Side-chain substitutions in an antibody Fv modelled against a DUF1292 protein

The target was a DUF1292 domain-containing protein from Eubacteriales, possibly a single domain of it. Its sequence was: MDGGIVMEHNPLMSFNDGLEITYSDLKHNNGEDYIILYFEKPNGKESGFNSAKLKYPGNTFSEVNGFNESEMEELMKHAAKTAPLALEFSKEDSVAEV

The site spanned a helical stretch from E73 to F89, together with strand and loop residues at L12 to N16 and around Y56 to N59. The binder was an antibody Fv, with its heavy chain (HC) and light chain (LC) each numbered sequentially. It began as: VH: DVQLQESGPGLVKPSQSLSLTCSVTGYSITNYSFWNWIRQFPGNKLEWMGYISYDGMKYYNPSLKNRVSITRDTSKNQFFLKLNSVTAEDTARYYCTRDEDGVDYWGQGTLVTVSA VL: DIVMTQSQKFMSTSVGDRVSITCKASQNINNFLAWYQQKPGQSPKLLIYSASTRHTGVPDRFTGSGSGTDFTLTINNMKSEDLADYFCQQEYNYPATFGAGTKLELK

The predicted pose of the binder on its target:
């Protein structure tokens, strides 16, 4: 397996305001399973997007571009409900490949 | 004017399944929201049982894993709870709810008693 | 699971008092804390979400404060209609969990 393979953004949620949430394939670090949630939303400028990543478990945001604090709270509200489910999906997906 | 109303049998025998219906009016269950079942035991303790989302994703409390199932019928604007293998410890008032910013709408709740 | 602790099971109070109800989370939940009011024979009613934001129609005498692990619901100028059970709830990491409740009683 090539460790440089780009992880696909698996569909999770789409919103009427243009926010898209996707999740990574299952990842492993020091015996812990985790995923990354990806957030993307058009920012109203031509070809521009706001973006962020969230590591779950742990609920740690990174690579935040364009979202303000209030918007980040809204992203976390979505993540709190759906990240555990996305983790379950990623585990089922990894088993199904066998 | 969003309203949720629980319905189903109030008495269930041990080892059987509990089945409840939530009828929603004034709001489509396919609009953005999360649709929960929450129960309240004698002594007032509240337990979140699981949700079905507006697009049909389901997540269940791990404490109820393998016993709980939540489904929906979007054409009737209803969602359902099934809890298998009930015991007297499942005696509670069962609420269906909507969650957006917190649990902002609750049904009236229906008492389900599990007794021989 | 995140355990929500309301150490005050019962609180005696009088009309006009300031009342503070506490809730402690077993781990950091940021501001993902809601408060509910439940009167006898009724369903719970959302009062506060995001630790300090009042739900629509909630009187301004109800205020929520705190973040992280320690949270407080304060009722200023307590009224007789405020006698109820009060529950906190976290939504930071599902399964969502509730405190055991605090019952306000008339002194």
């Amino acid at each position: 397996m090539d460790g440089g393979i780009v992880m696909e953004h698996n569909p999770l949620m789409s919103f009427n305001d243009g926010l898209e949430i996707t999740y990574s394939d299952l990842k492993h670090n020091n015996g812990e399973d985790y995923i990354i949630l990806y957030f993307e939303k058009p920012n109203g400028k031509e070809s521009g997007f706001n973006s962020a990543k969230l590591k779950y478990p742990g609920n740690t945001f990174s690579e935040v571009n364009g979202f303000n604090e209030s918007e980040m709270e809204e992203l976390m509200k979505h993540a709190a409900k759906t990240a555990p489910l996305a983790l379950e999906f990623s585990k089922e997906d990894s088993v199904a490949e066998v | 004017d969003v309203q949720l109303q629980e319905s189903g049998p109030g008495l269930v025998k041990p080892s059987q399944s509990l089945s409840l219906t939530c009828s929603v009016t004034g709001y489509s269950i396919t609009n953005y929201s999360f649709w929960n079942w929450i129960r309240q035991f004698p002594g007032n303790k509240l337990e979140w049982m699981g949700y079905i989302s507006y697009d049909g994703m389901k997540y269940y409390n791990p404490s109820l894993k393998n016993r709980v199932s939540i489904t929906r019928d979007t054409s009737k604007n209803q969602f359902f709870l099934k809890l298998n293998s009930v015991t007297a410890e499942d005696t509670a008032r069962y609420y269906c709810t909507r969650d957006e910013d917190g649990v902002d709408y609750w049904g009236q709740g229906t008492l389900v008693t599990v007794s021989a | 699971d995140i355990v929500m602790t309301q150490s005050q099971k019962f609180m005696s109070t009088s009309v006009g008092d300031r009342v503070s109800i506490t809730c402690k989370a077993s781990q950091n939940i940021n501001n993902f804390l809601a408060w509910y009011q439940q009167k006898p024979g009724q369903s719970p009613k959302l009062l506060i979400y995001s630790a300090s934001t009042r739900h629509t129609g909630v009187p301004d005498r109800f205020t929520g404060s705190g973040s992280g692990t320690d949270f407080t619901l304060t009722i200023n100028n307590m009224k007789s209609e405020d006698l109820a059970d009060y529950f906190c709830q976290q939504e930071y990491n599902y399964p969502a969990t509730f405190g055991a409740g605090t019952k306000l009683e008339l002194k």

All structures and binding changes described here came from computational prediction, and none was measured. Each step was made on, and compared with, the best design so far, called the incumbent.

The first step swapped Y to N at LC position 94, and the variant was expected to be a far weaker binder. The tyrosine had packed against target A80 and K81. The asparagine variant could not be placed reliably, which suggested that the interface relied on the ring's broad surface.

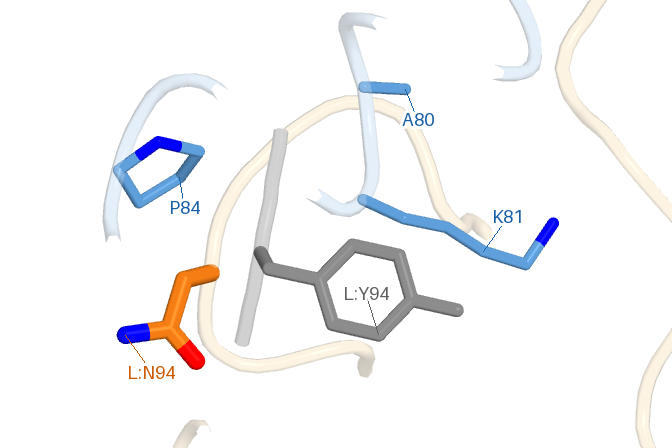
LC Y to N at position 94, overlaid on the incumbent's pose near target A80, K81 and P84, with the old side chain gray, the new one orange and the target blue. These views use one predicted model apiece and draw its polar contacts as dashes; the text goes by what most predictions agree on, which may be fewer bonds.

Swapping D to N at HC position 101 left predicted affinity about level. The aspartate had formed a salt bridge with target K77 while lying near the like charge of E74. Asparagine hydrogen-bonded to K77 instead, so the lost attraction and the relieved repulsion may have cancelled. The aspartate stayed.

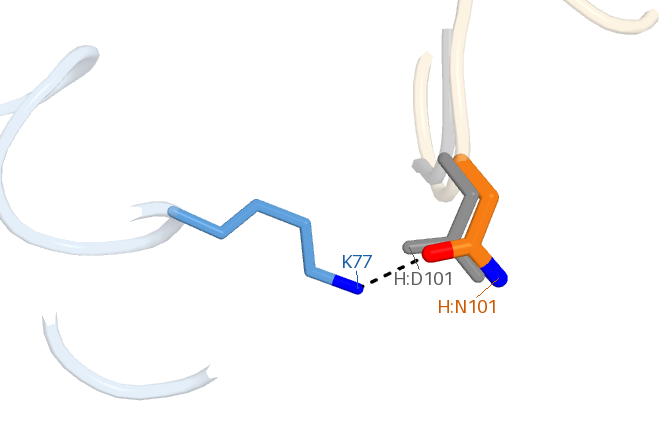
HC D to N at position 101, beside target K77.

Next, Y to F at HC position 54 came out ahead in the prediction and became the incumbent. Tyrosine had rested on target M13, whereas phenylalanine reached both M13 and F15, a nonpolar patch that plausibly suited a ring without a hydroxyl. Elsewhere, HC Y32 moved from target H78 to N16, and HC K65 gained a salt bridge with target E88.

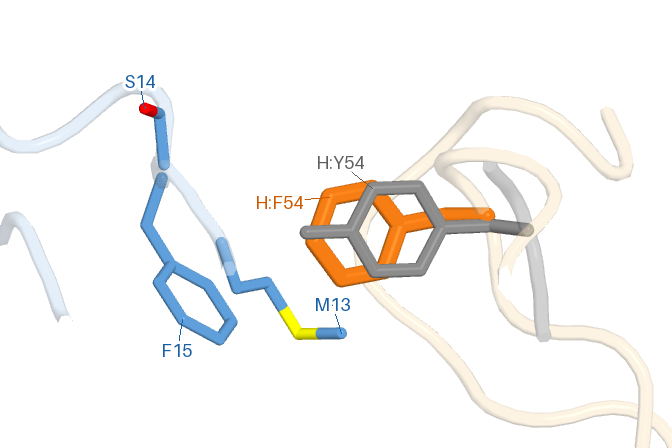
HC Y to F at position 54, with target M13, S14 and F15.

A swap of D to I at HC position 55 was expected to hurt, and was dropped. The aspartate had only grazed target L12 and M13. Isoleucine packed on M13, but HC Y32 lost its packing against target N16. The added hydrophobic contact may have come at a cost to the surrounding fit.

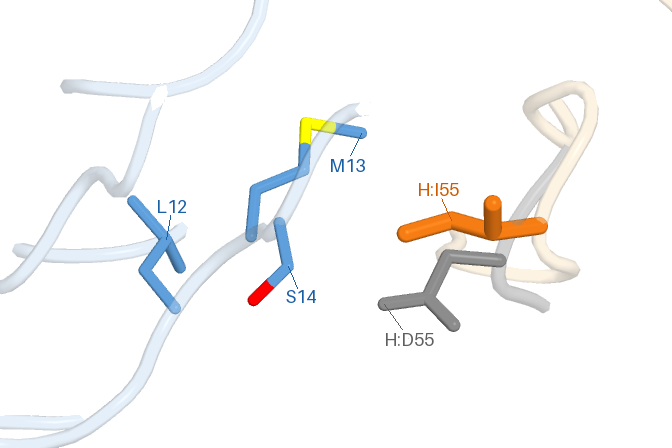
HC D to I at position 55, with target L12, M13 and S14.

With E to M at HC position 100, the design came out behind in the prediction and was set aside. Glutamate had lain at the fringe of target K77 and K81, and methionine merely brushed K81. HC Y32 returned from target N16 to H78, and HC K65 lost its salt bridge. A negative charge near two lysines may have been useful even without close contact.

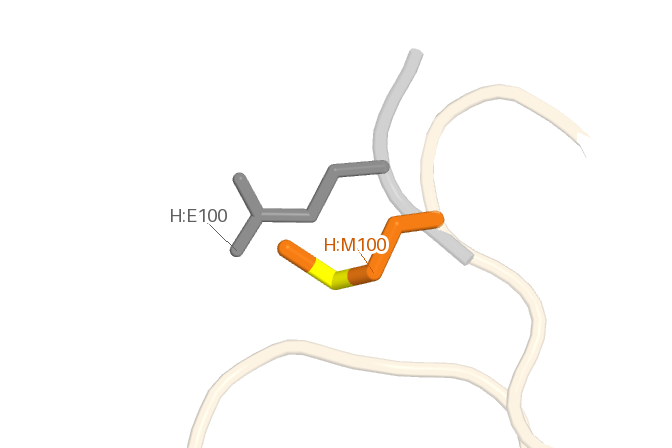
HC E to M at position 100, with no target residue near enough to be drawn.

Changing F to L at HC position 54 made little predicted difference, so phenylalanine remained. Leucine kept target F15 but lost M13, while HC F34 picked up F15 and HC Y32 shifted from target N16 to H78. The position seemed to need a nonpolar side chain more than an aromatic one.

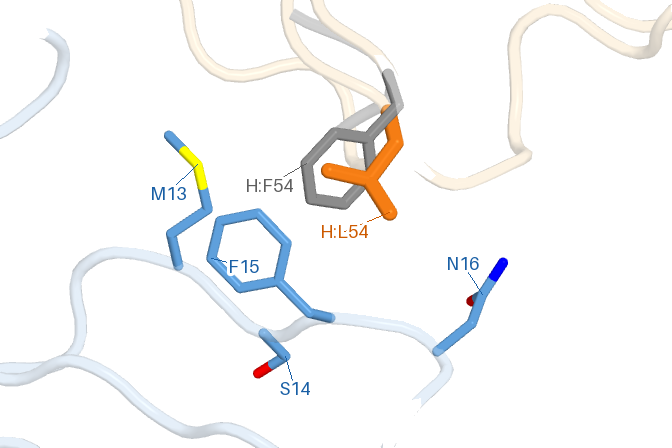
HC F to L at position 54, alongside target M13 to N16.

The swap of Y to E at HC position 32 was expected to enhance affinity, and it was carried forward. Both residues packed on target F15 and N16 and hydrogen-bonded to the N16 backbone, so the contacts did not explain the gain.

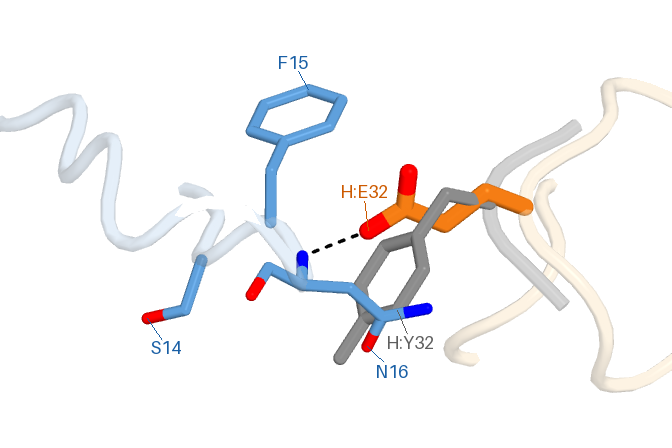
HC Y to E at position 32, with target S14, F15 and N16.

The following step combined Y to Q at HC position 51 with Y to R at LC position 92, and fell far behind in the prediction. HC Y51 had packed on target K81 and hydrogen-bonded to its backbone. LC Y92 had packed on target N59 and M76, with a backbone hydrogen bond to N59. The variant yielded no dependable model of the complex, and neither swap could be blamed alone.

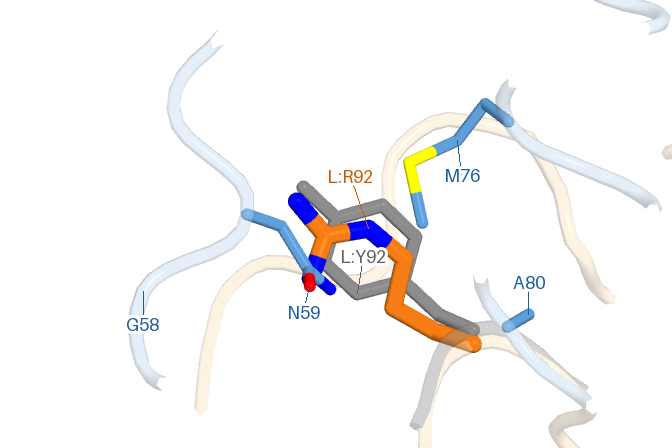
LC Y to R at position 92, overlaid on the incumbent's pose near target G58, N59, M76 and A80.

Pairing F to L at LC position 32 with Y to D at LC position 92 was expected to reduce affinity greatly, and the pair was discarded. Leucine preserved the packing on target M76 and K77, and LC N30 gained contact with M76. Aspartate kept the backbone hydrogen bond to target N59 but no longer packed on N59 or M76. That loss made position 92 the likelier cause, although this step could not separate the two.

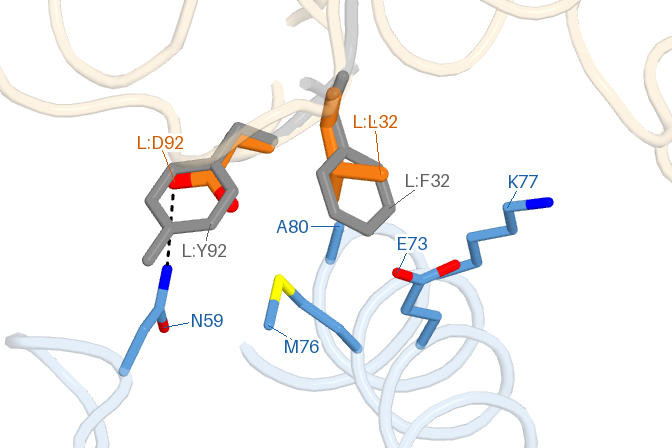
LC Y to D at position 92 and F to L at position 32, with target N59, E73, M76, K77 and A80.

The variant with F to Y at LC position 32 was expected to be a weaker binder and was not kept. Phenylalanine had covered target M76 and K77, but tyrosine held only M76, although LC N93 gained packing on target Y56. The extra hydroxyl may have fitted poorly against this part of the helix.

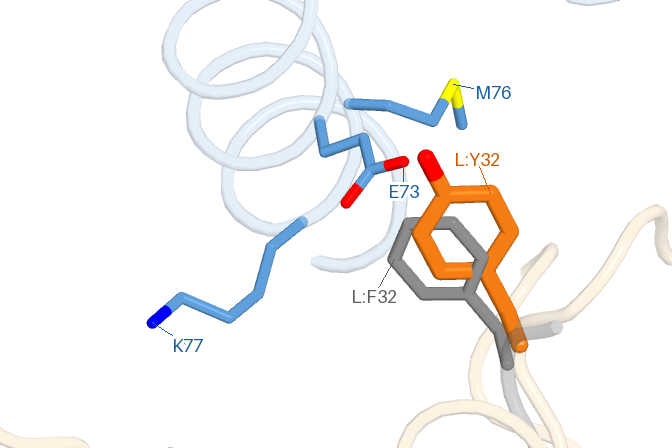
LC F to Y at position 32, with target E73, M76 and K77.

At HC position 34, F to M was expected to hurt severely, and the incumbent stood. The phenylalanine had lain against both target M13 and K81, spanning strand and helix. With methionine the binding geometry became uncertain, suggesting that a flexible hydrophobic chain could not replace the rigid ring.

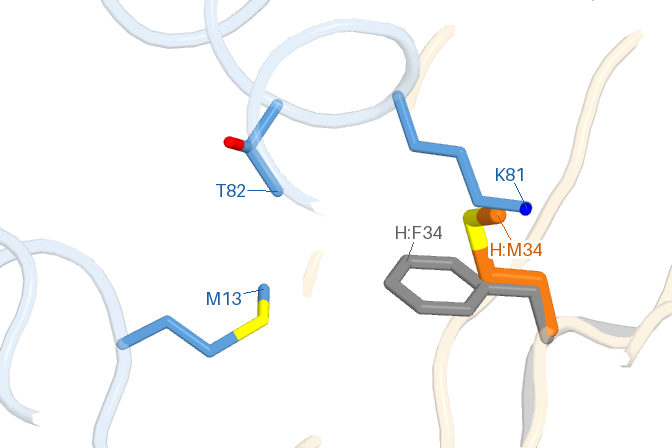
HC F to M at position 34, overlaid on the incumbent's pose near target M13, K81 and T82.

Together, E to Y at HC position 100 and Y to L at LC position 92 came out behind in the prediction, and neither was retained. HC position 100 stayed marginal to target K77 and K81. LC L92 still packed on target M76 but lost both contacts with N59. LC N93 also lost its hydrogen bond to target Y56, while LC E91 gained a salt bridge with target K81. Either swap could have contributed.

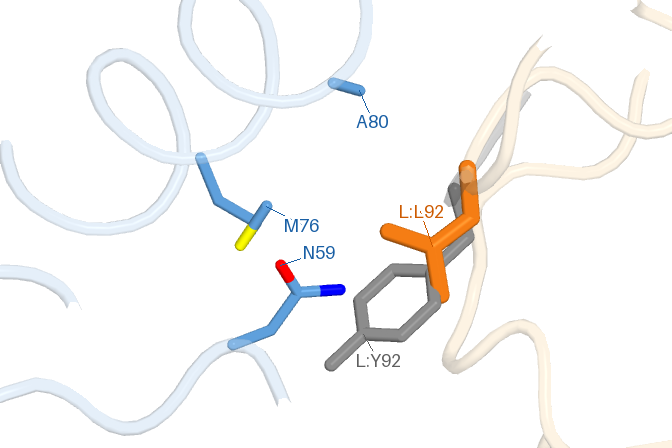
LC Y to L at position 92, with target N59, M76 and A80.

Predicted binding was essentially unchanged by E to Q at HC position 32, and glutamate was kept. Glutamine likewise packed on target F15 and N16 and hydrogen-bonded to N16. The earlier gain over tyrosine therefore probably reflected the shape or polarity of the side chain more than its charge.

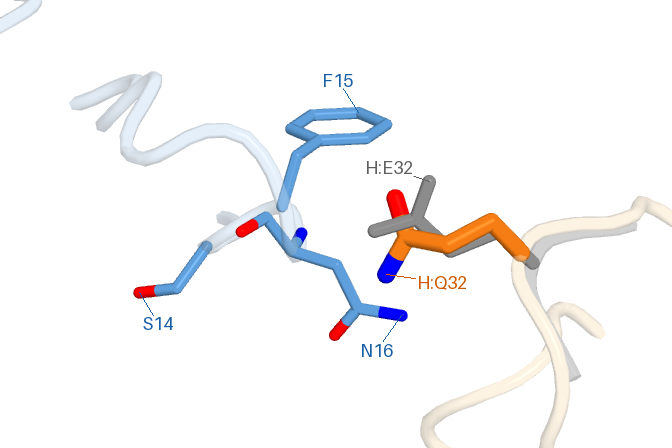
HC E to Q at position 32, with target S14, F15 and N16.

A step joining M to L at HC position 57 and N to D at LC position 93 was expected to help, and both swaps entered the incumbent. Leucine kept methionine's contacts with target M13, L85 and F89 and added L12, perhaps because its branched shape filled this hydrophobic patch better. Aspartate retained the hydrogen bond to target Y56 and also packed against it. HC E32 gained another hydrogen bond to target N16. The credit could not be divided between the swaps.

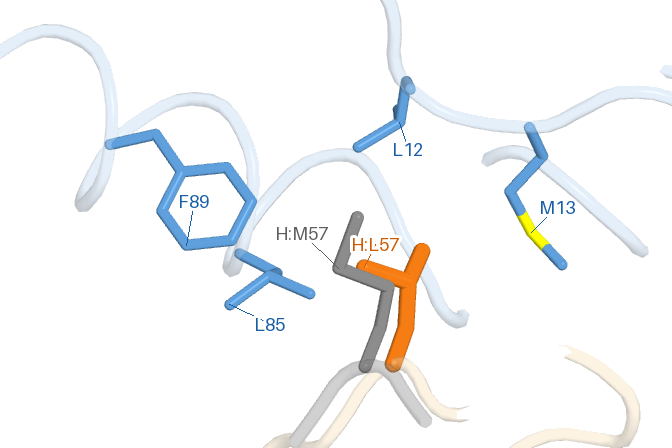
HC M to L at position 57, among target L12, M13, L85 and F89.

Tried alone, F to L at LC position 32 came out about even in the prediction, and phenylalanine stayed. Both residues packed on target M76 and K77. Although the incumbent had since changed, this pointed to LC D92 as the main liability in the earlier pairing.

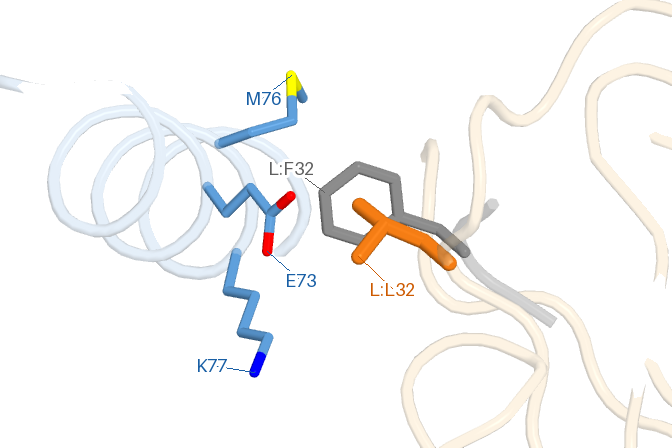
LC F to L at position 32, with target E73, M76 and K77.

The best design overall thus carried Y to E at position 32, Y to F at position 54 and M to L at position 57 in the HC, and N to D at position 93 in the LC. Its interface was modelled with confidence, and it was expected to be a much stronger binder than the starting Fv. Its sequence was: VH: DVQLQESGPGLVKPSQSLSLTCSVTGYSITNESFWNWIRQFPGNKLEWMGYISFDGLKYYNPSLKNRVSITRDTSKNQFFLKLNSVTAEDTARYYCTRDEDGVDYWGQGTLVTVSA VL: DIVMTQSQKFMSTSVGDRVSITCKASQNINNFLAWYQQKPGQSPKLLIYSASTRHTGVPDRFTGSGSGTDFTLTINNMKSEDLADYFCQQEYDYPATFGAGTKLELK

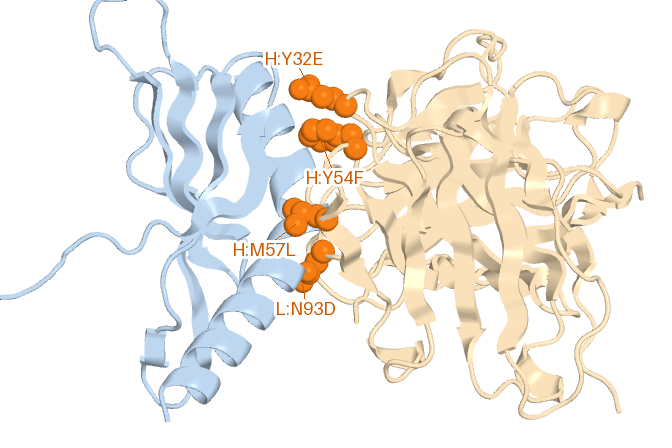
The whole final complex, with the target pale blue, the binder pale orange and the side chains that differ from the start as orange spheres.

The predictions favored aromatic rings against the target's helical stretch, namely LC Y94 on A80 and K81, and HC F34 between K81 and M13. They also favored keeping LC Y92 on target N59 and M76 and HC Y51 on target K81, though these were only changed in pairs. Phenylalanine or leucine suited HC position 54, by target F15, and LC position 32, on target M76 and K77, while tyrosine fared worse at both. Glutamate or glutamine suited HC position 32, beside target N16. HC L57 in the target's L12, M13, L85 and F89 patch and LC D93 at target Y56 were favored jointly. Facing the target's lysines, HC D99 formed a salt bridge with K81 but went untested, and HC position 101 accepted aspartate or asparagine at K77. The changes to avoid were replacing the anchoring rings with polar or flexible side chains, and trading the peripheral acids HC D55 and E100 for hydrophobic residues.